# Substitutions in a nanobody modelled against a Paenibacillus nuclear transport factor 2 family protein

Target, a nuclear transport factor 2 family protein from Paenibacillus: MAQNDIEAGLPQTIRDFFRASNAHRTEDLLACFADNGEVLDDGGRYEGRDMIRAWSGQNYIGARVHAEPIGMEPREGEWAVQVDITGDYPGGPYRFWFCFTLDQGRISKLEIMEVSA

Starting nanobody (the binder), numbered sequentially along the chain: QVQLVESGGGLVQAGGSLKVSCAASGRTFALYAVAWFRQAPGKEREFVSGINIRGDTKYADSVKGRFTISRDNTKNTVSLQMDSLKPEDTAVYYCAAVRLSVVITEPPEGYRYWGQGTQVTVSS

All structures and binding outcomes described here were computed rather than measured.

## S101K

When S101K was introduced into CDR3 of the starting binder, predicted binding held steady. Serine had only grazed target Q58 and N59, whereas the longer lysine lay against Q58. Binder V103 lost its own contact with Q58, so one contact may simply have replaced another. The parent sequence was retained.

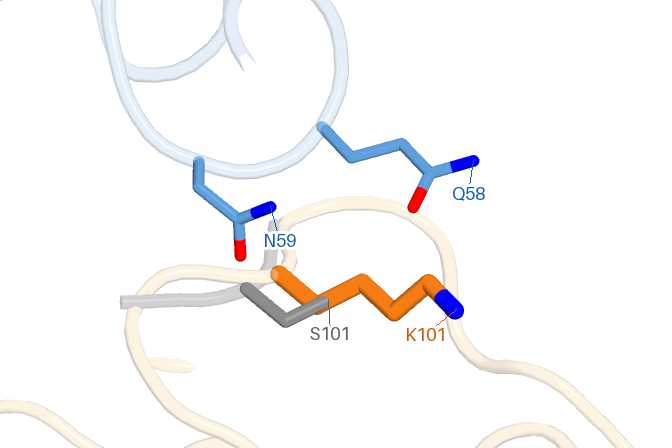
S101K beside target Q58 and N59, with the old side chain in gray, the new one in orange and target residues in blue. These views use one predicted model apiece and draw its polar contacts as dashes; some don't hold up in repeat predictions, and the text doesn't count them.

## Y32K and Y113F

Swapped in together, Y32K in CDR1 and Y113F in CDR3 severely impaired predicted binding and were discarded. Binder Y32 had lightly touched target D42 and E114, while Y113 had rested on D42 and hydrogen-bonded to it. Phenylalanine lacks the hydroxyl for that bond, but the variant could not be placed reliably, and neither substitution could be singled out.

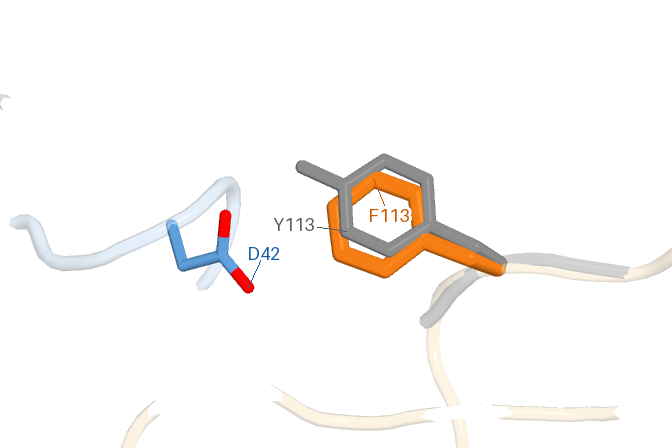
Y113F near target D42, with the variant laid onto the parent's pose.

## I53T

With I53T in CDR2, the binder's predicted hold tightened, and this variant became the parent sequence. Isoleucine had leaned on target Y89; the smaller, polar threonine only brushed D88, Y89 and P90. Binder R54 lost its salt bridge to target D88 and its contact with Y89. However, the backbone of binder Q1 gained hydrogen bonds to target D42 and E114, and binder T28 bonded to E114. The benefit may thus have come from a slight reseating of the binder.

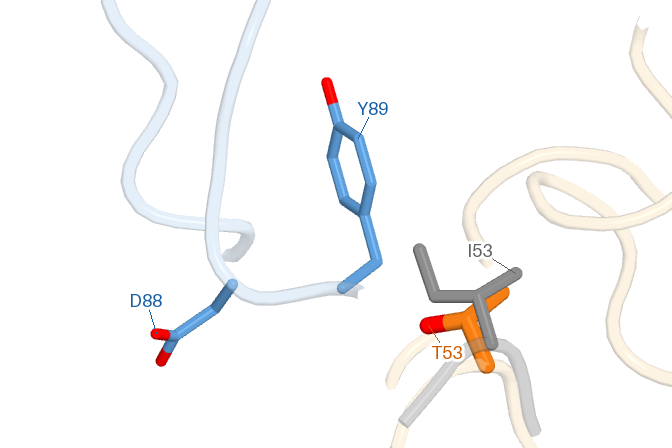
I53T beside target D88 and Y89.

## T53I and R112T

The variant carrying T53I and R112T was predicted to associate less readily than the parent sequence and was dropped. Isoleucine regained target Y89, but the hydrogen bonds from binder Q1 and T28 disappeared, reversing the earlier gain. In CDR3, R112 had lain along target G43 and bonded to its backbone, whereas the shorter threonine scarcely reached D42. A restored salt bridge from binder R27 to target E114 apparently did not compensate.

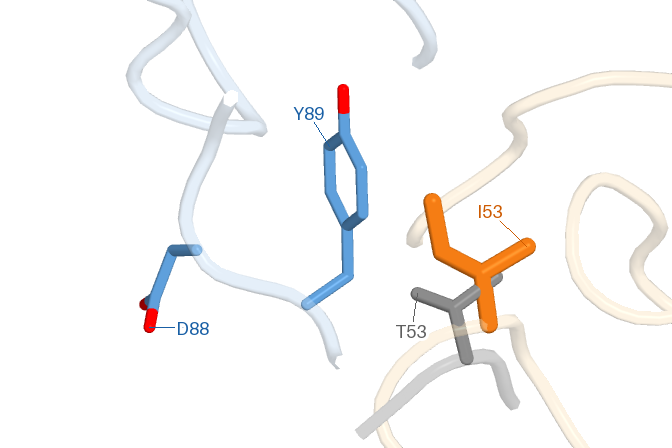
T53I beside target D88 and Y89.

## T53S and R99E

When the binder took on T53S and R99E, the result was a large predicted loss of binding, and the pair was rejected. No reliable pose emerged. Binder T53 had made only light contact, but R99 in CDR3 had formed salt bridges with target D41 and E114 and lain against D42 and F96. Placing glutamate among these acidic residues plausibly caused repulsion, although its effect was not isolated.

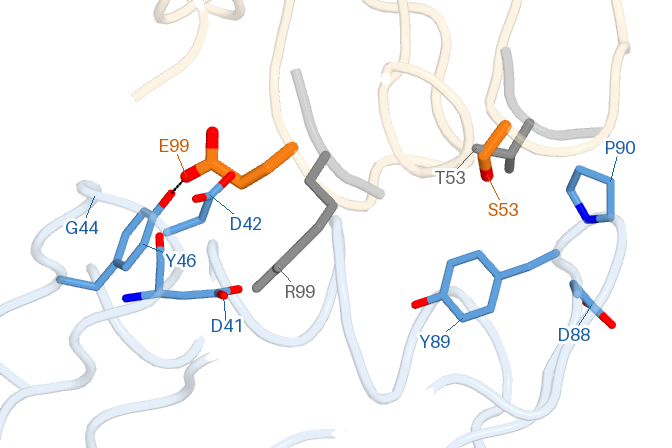
R99E and T53S with target D41, D42, G44, Y46, D88, Y89 and P90.

## L100I and S101G

With L100I and S101G in CDR3, the modelled interaction was greatly reinforced, and both entered the parent sequence. Isoleucine kept leucine's contacts with target N59 and Y89, though not its backbone hydrogen bond to N59. Glycine replaced serine's glancing contact with a backbone-to-backbone hydrogen bond to target Q58. Binder V102 also gained packing and a backbone hydrogen bond at Q58, and binder Y113 bonded to the backbone of target D42. Glycine's flexibility may have let the loop settle against the helix bearing Q58 and N59, but the substitutions were not tested separately.

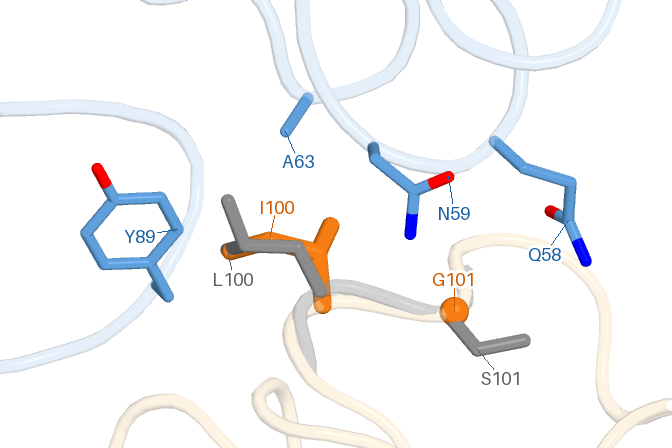
L100I and S101G with target Q58, N59, A63 and Y89.

## R54Q and V103Q

When R54Q in CDR2 and V103Q in CDR3 were introduced, predicted binding improved, and both were carried forward. Binder Q54 rested against target D88 as arginine had, and position 103 kept its backbone hydrogen bond to target Q58. These essentially unchanged contacts did not explain the gain.

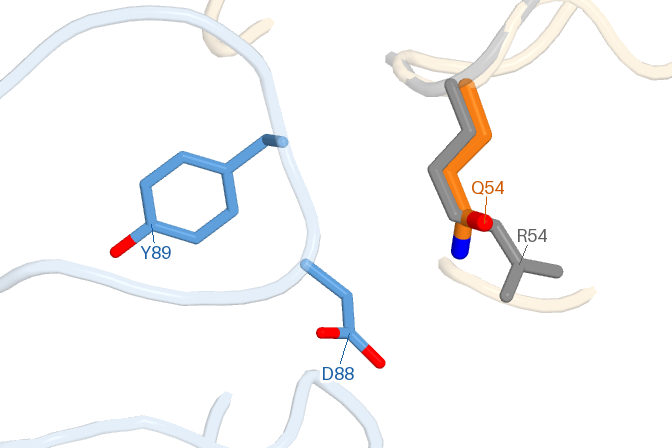
R54Q beside target D88 and Y89.

## Y32M and T53S

Swapped into the parent sequence, Y32M and T53S sharply impaired predicted binding and were not kept. Binder Y32 had by then been hydrogen-bonding to target D42; methionine, which has no hydroxyl, made no lasting contact. Serine skimmed target D88, Y89 and P90 much as threonine had. Binder Q1 also lost its hydrogen bonds, and I100 left target Y89. The missing tyrosine was the more evident cause, though a role for serine remained possible.

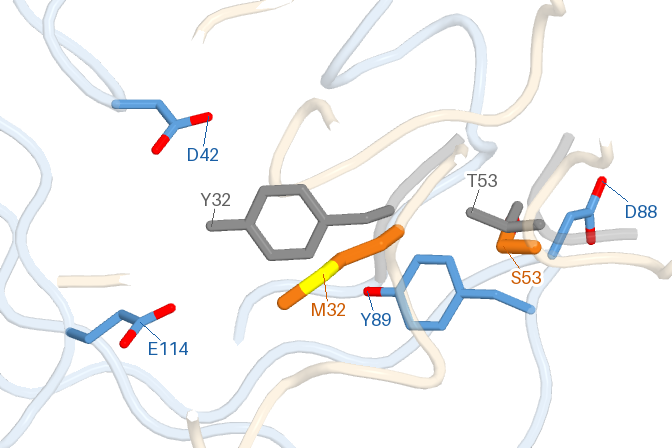
T53S and Y32M with target D42, D88, Y89 and E114.

## I100M and Q103P

With I100M and Q103P present, the predicted hold loosened considerably, so the parent sequence stood. Binder I100 had nestled against target N59 and Y89, but methionine only grazed Q58 and N59. Proline, which has no backbone NH and restricts loop shape, lost the hydrogen bond from position 103 to target Q58. Binder G101 lost a bond to N59 and V102 its packing against Q58, suggesting that this stretch had loosened from the helix.

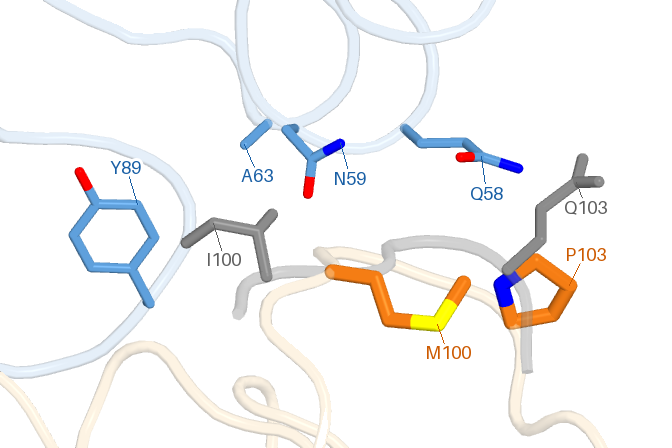
I100M and Q103P with target Q58, N59, A63 and Y89.

## A30V and R99Y

The variant with A30V and R99Y was predicted to associate less readily than the parent sequence and was set aside. In CDR1, valine made fuller contact than alanine with target P90 and Y94, although binder L31 lost target F96. Tyrosine at 99 lay against target D41, D42 and F96 but could not reproduce arginine's salt bridges to D41, D42 and E114. The lost charge probably outweighed the added packing.

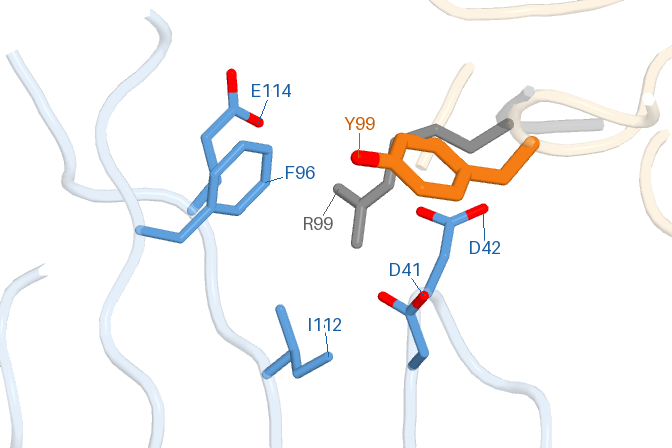
R99Y with target D41, D42, F96, I112 and E114.

## I100S and R112Y

Adopting I100S and R112Y brought a large predicted loss of binding, and neither was retained. The small, polar serine gave up isoleucine's packing against target N59 and Y89, and binder residues 101 to 103 lost contacts with Q58 and N59. Tyrosine at 112 lacked arginine's hydrogen bond to the target D42 backbone, but lay over G43 and G44 and bonded to Y46. Those contacts evidently did not rescue the variant.

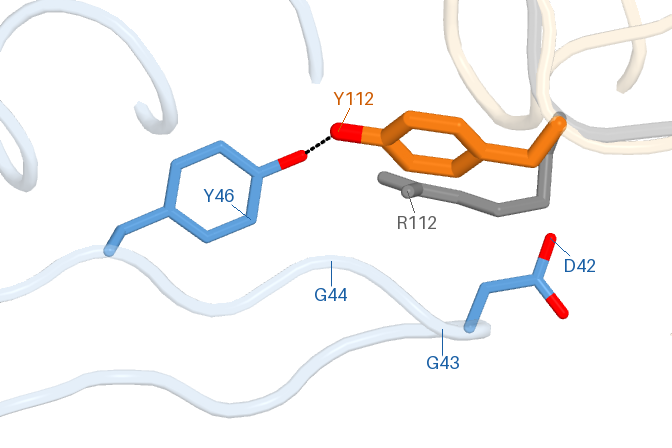
R112Y with target D42, G43, G44 and Y46.

## Y32K and R112N

With Y32K and R112N, the modelled interaction was severely undermined, leaving the parent sequence in place. Binder Y32 and R112 had both hydrogen-bonded to target D42, and the variant yielded no dependable pose. Lysine might have been expected to suit an acidic surface, yet both variants carrying it fared badly, hinting that tyrosine's shape mattered more than added charge. Each also carried another substitution.

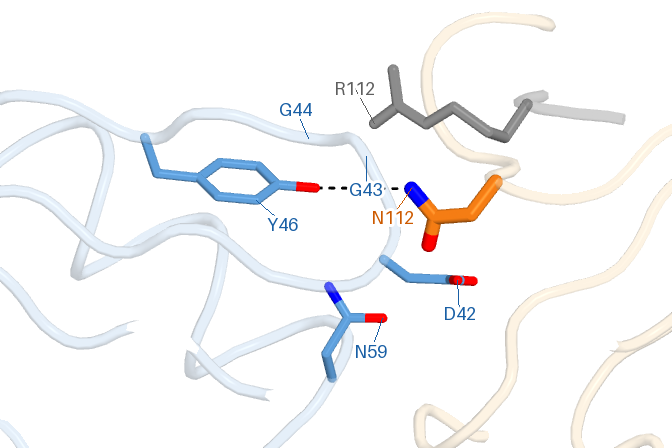
R112N with target D42, G43, G44, Y46 and N59.

## I100S and R112S

When I100S and R112S were introduced, predicted binding declined steeply, and the variant was discarded. Serine at 100 again lost target Y89, and binder G101 and V102 lost hydrogen bonds to the helix. Serine at 112 made no persistent contact where arginine had reached target D42 and G43, and binder R99 lost its salt bridge to D42. The similar decline with either tyrosine or serine at 112 pointed toward I100S, although both variants also lacked R112.

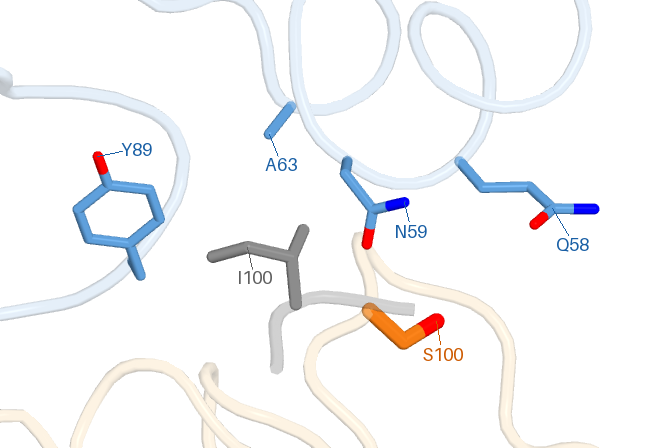
I100S with target Q58, N59, A63 and Y89.

## R99Q and I100F

Swapped in together, R99Q and I100F greatly impaired predicted binding and were rejected. The complex could not be modelled with confidence, so the explanation was tentative. Glutamine removed the charge that had paired with target D41, D42 and E114, and phenylalanine may have been too bulky for isoleucine's place against target N59 and Y89.

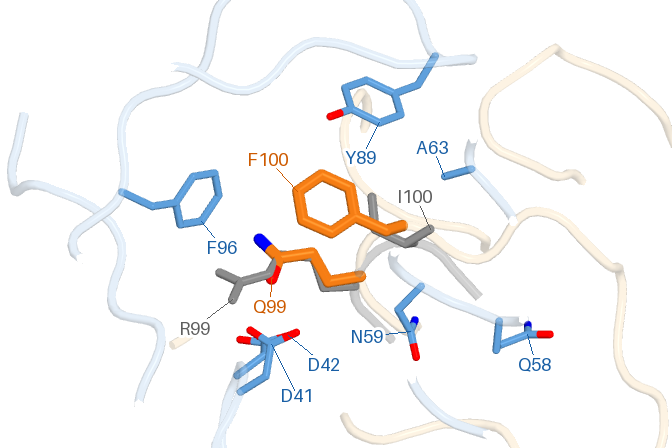
R99Q and I100F with target D41, D42, Q58, N59, A63, Y89 and F96.

## T28L and A33S

With T28L and A33S in CDR1, the predicted hold tightened, and both joined the parent sequence. Leucine gave up threonine's hydrogen bond to target E114 but stayed against that residue and extended to the rings of Y94 and F96. Binder position 33 had no consistent target contact before or after. Hydrophobic packing by leucine was the likelier source of the gain, though an indirect effect of serine was not excluded.

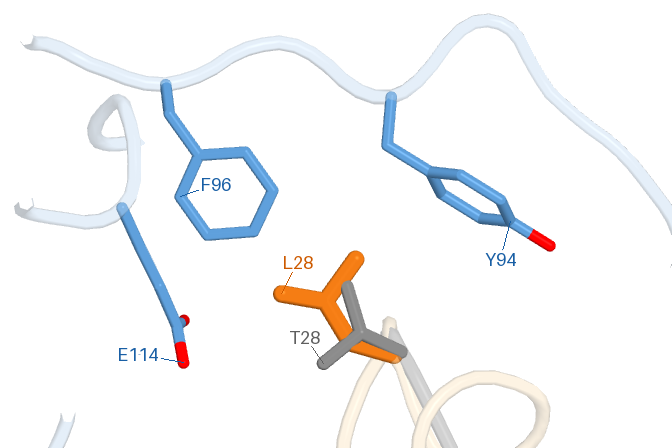
T28L with target Y94, F96 and E114.

## L28K and Y113T

The variant bearing L28K and Y113T was predicted to associate less readily than the parent sequence and was not adopted. Lysine still lay against target Y94 and F96 and bonded to the R95 backbone, but lost leucine's contact with E114. Threonine at 113 lost both tyrosine's packing and its hydrogen bond at target D42. Binder Q1 and Y32 also lost bonds to D42, suggesting that this site had been disturbed.

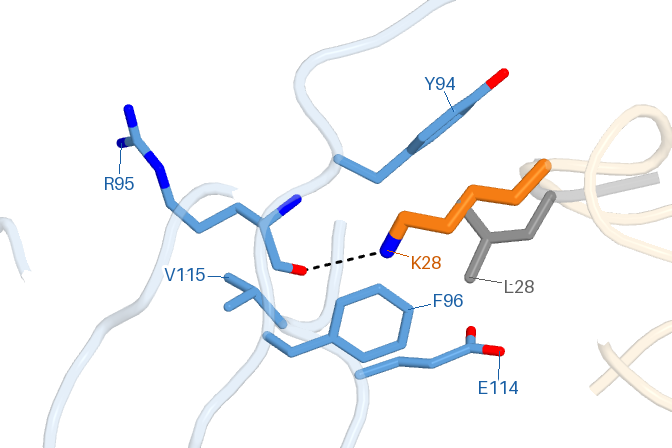
L28K with target Y94, R95, F96, E114 and V115.

## Final design

The best design carried T28L, A33S, I53T, R54Q, L100I, S101G and V103Q. It had a confidently modelled interface and was predicted to bind far better than the starting nanobody.

Final sequence: QVQLVESGGGLVQAGGSLKVSCAASGRLFALYSVAWFRQAPGKEREFVSGINTQGDTKYADSVKGRFTISRDNTKNTVSLQMDSLKPEDTAVYYCAAVRIGVQITEPPEGYRYWGQGTQVTVSS

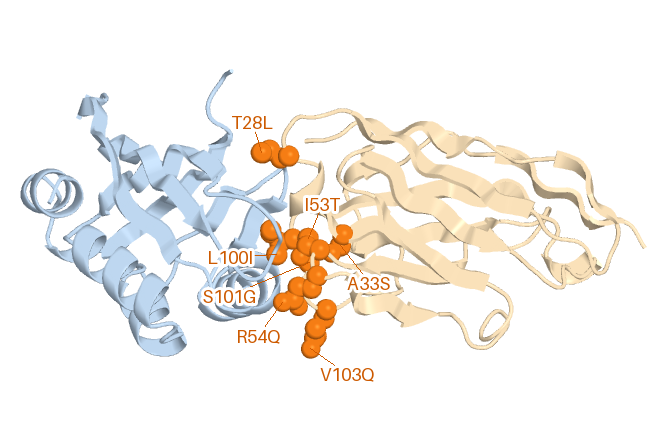
The final complex, with the target in pale blue, the binder in pale orange and side chains that differ from the start as orange spheres.

## What the predictions favored

At the acidic patch of target D41, D42 and E114, the predictions favored arginine at binder position 99 for salt bridges and tyrosines at 32 and 113 for hydrogen bonds to D42, with R112 alongside target G43. Against target Y89, Y94 and F96, they favored aliphatic side chains, supplied by binder L28, L31 and I100. At target Q58 and N59, they favored backbone hydrogen bonds from binder residues 101 to 103, with glycine at 101. Near target D88, they favored threonine over isoleucine at binder position 53, and glutamine served at 54 without a salt bridge.

The predictions argued against acidic or neutral replacements for binder R99, replacing Y32, R112 or Y113, serine, methionine or phenylalanine at 100, and proline at 103. These substitutions were all tested in pairs, so their individual costs remained inferences.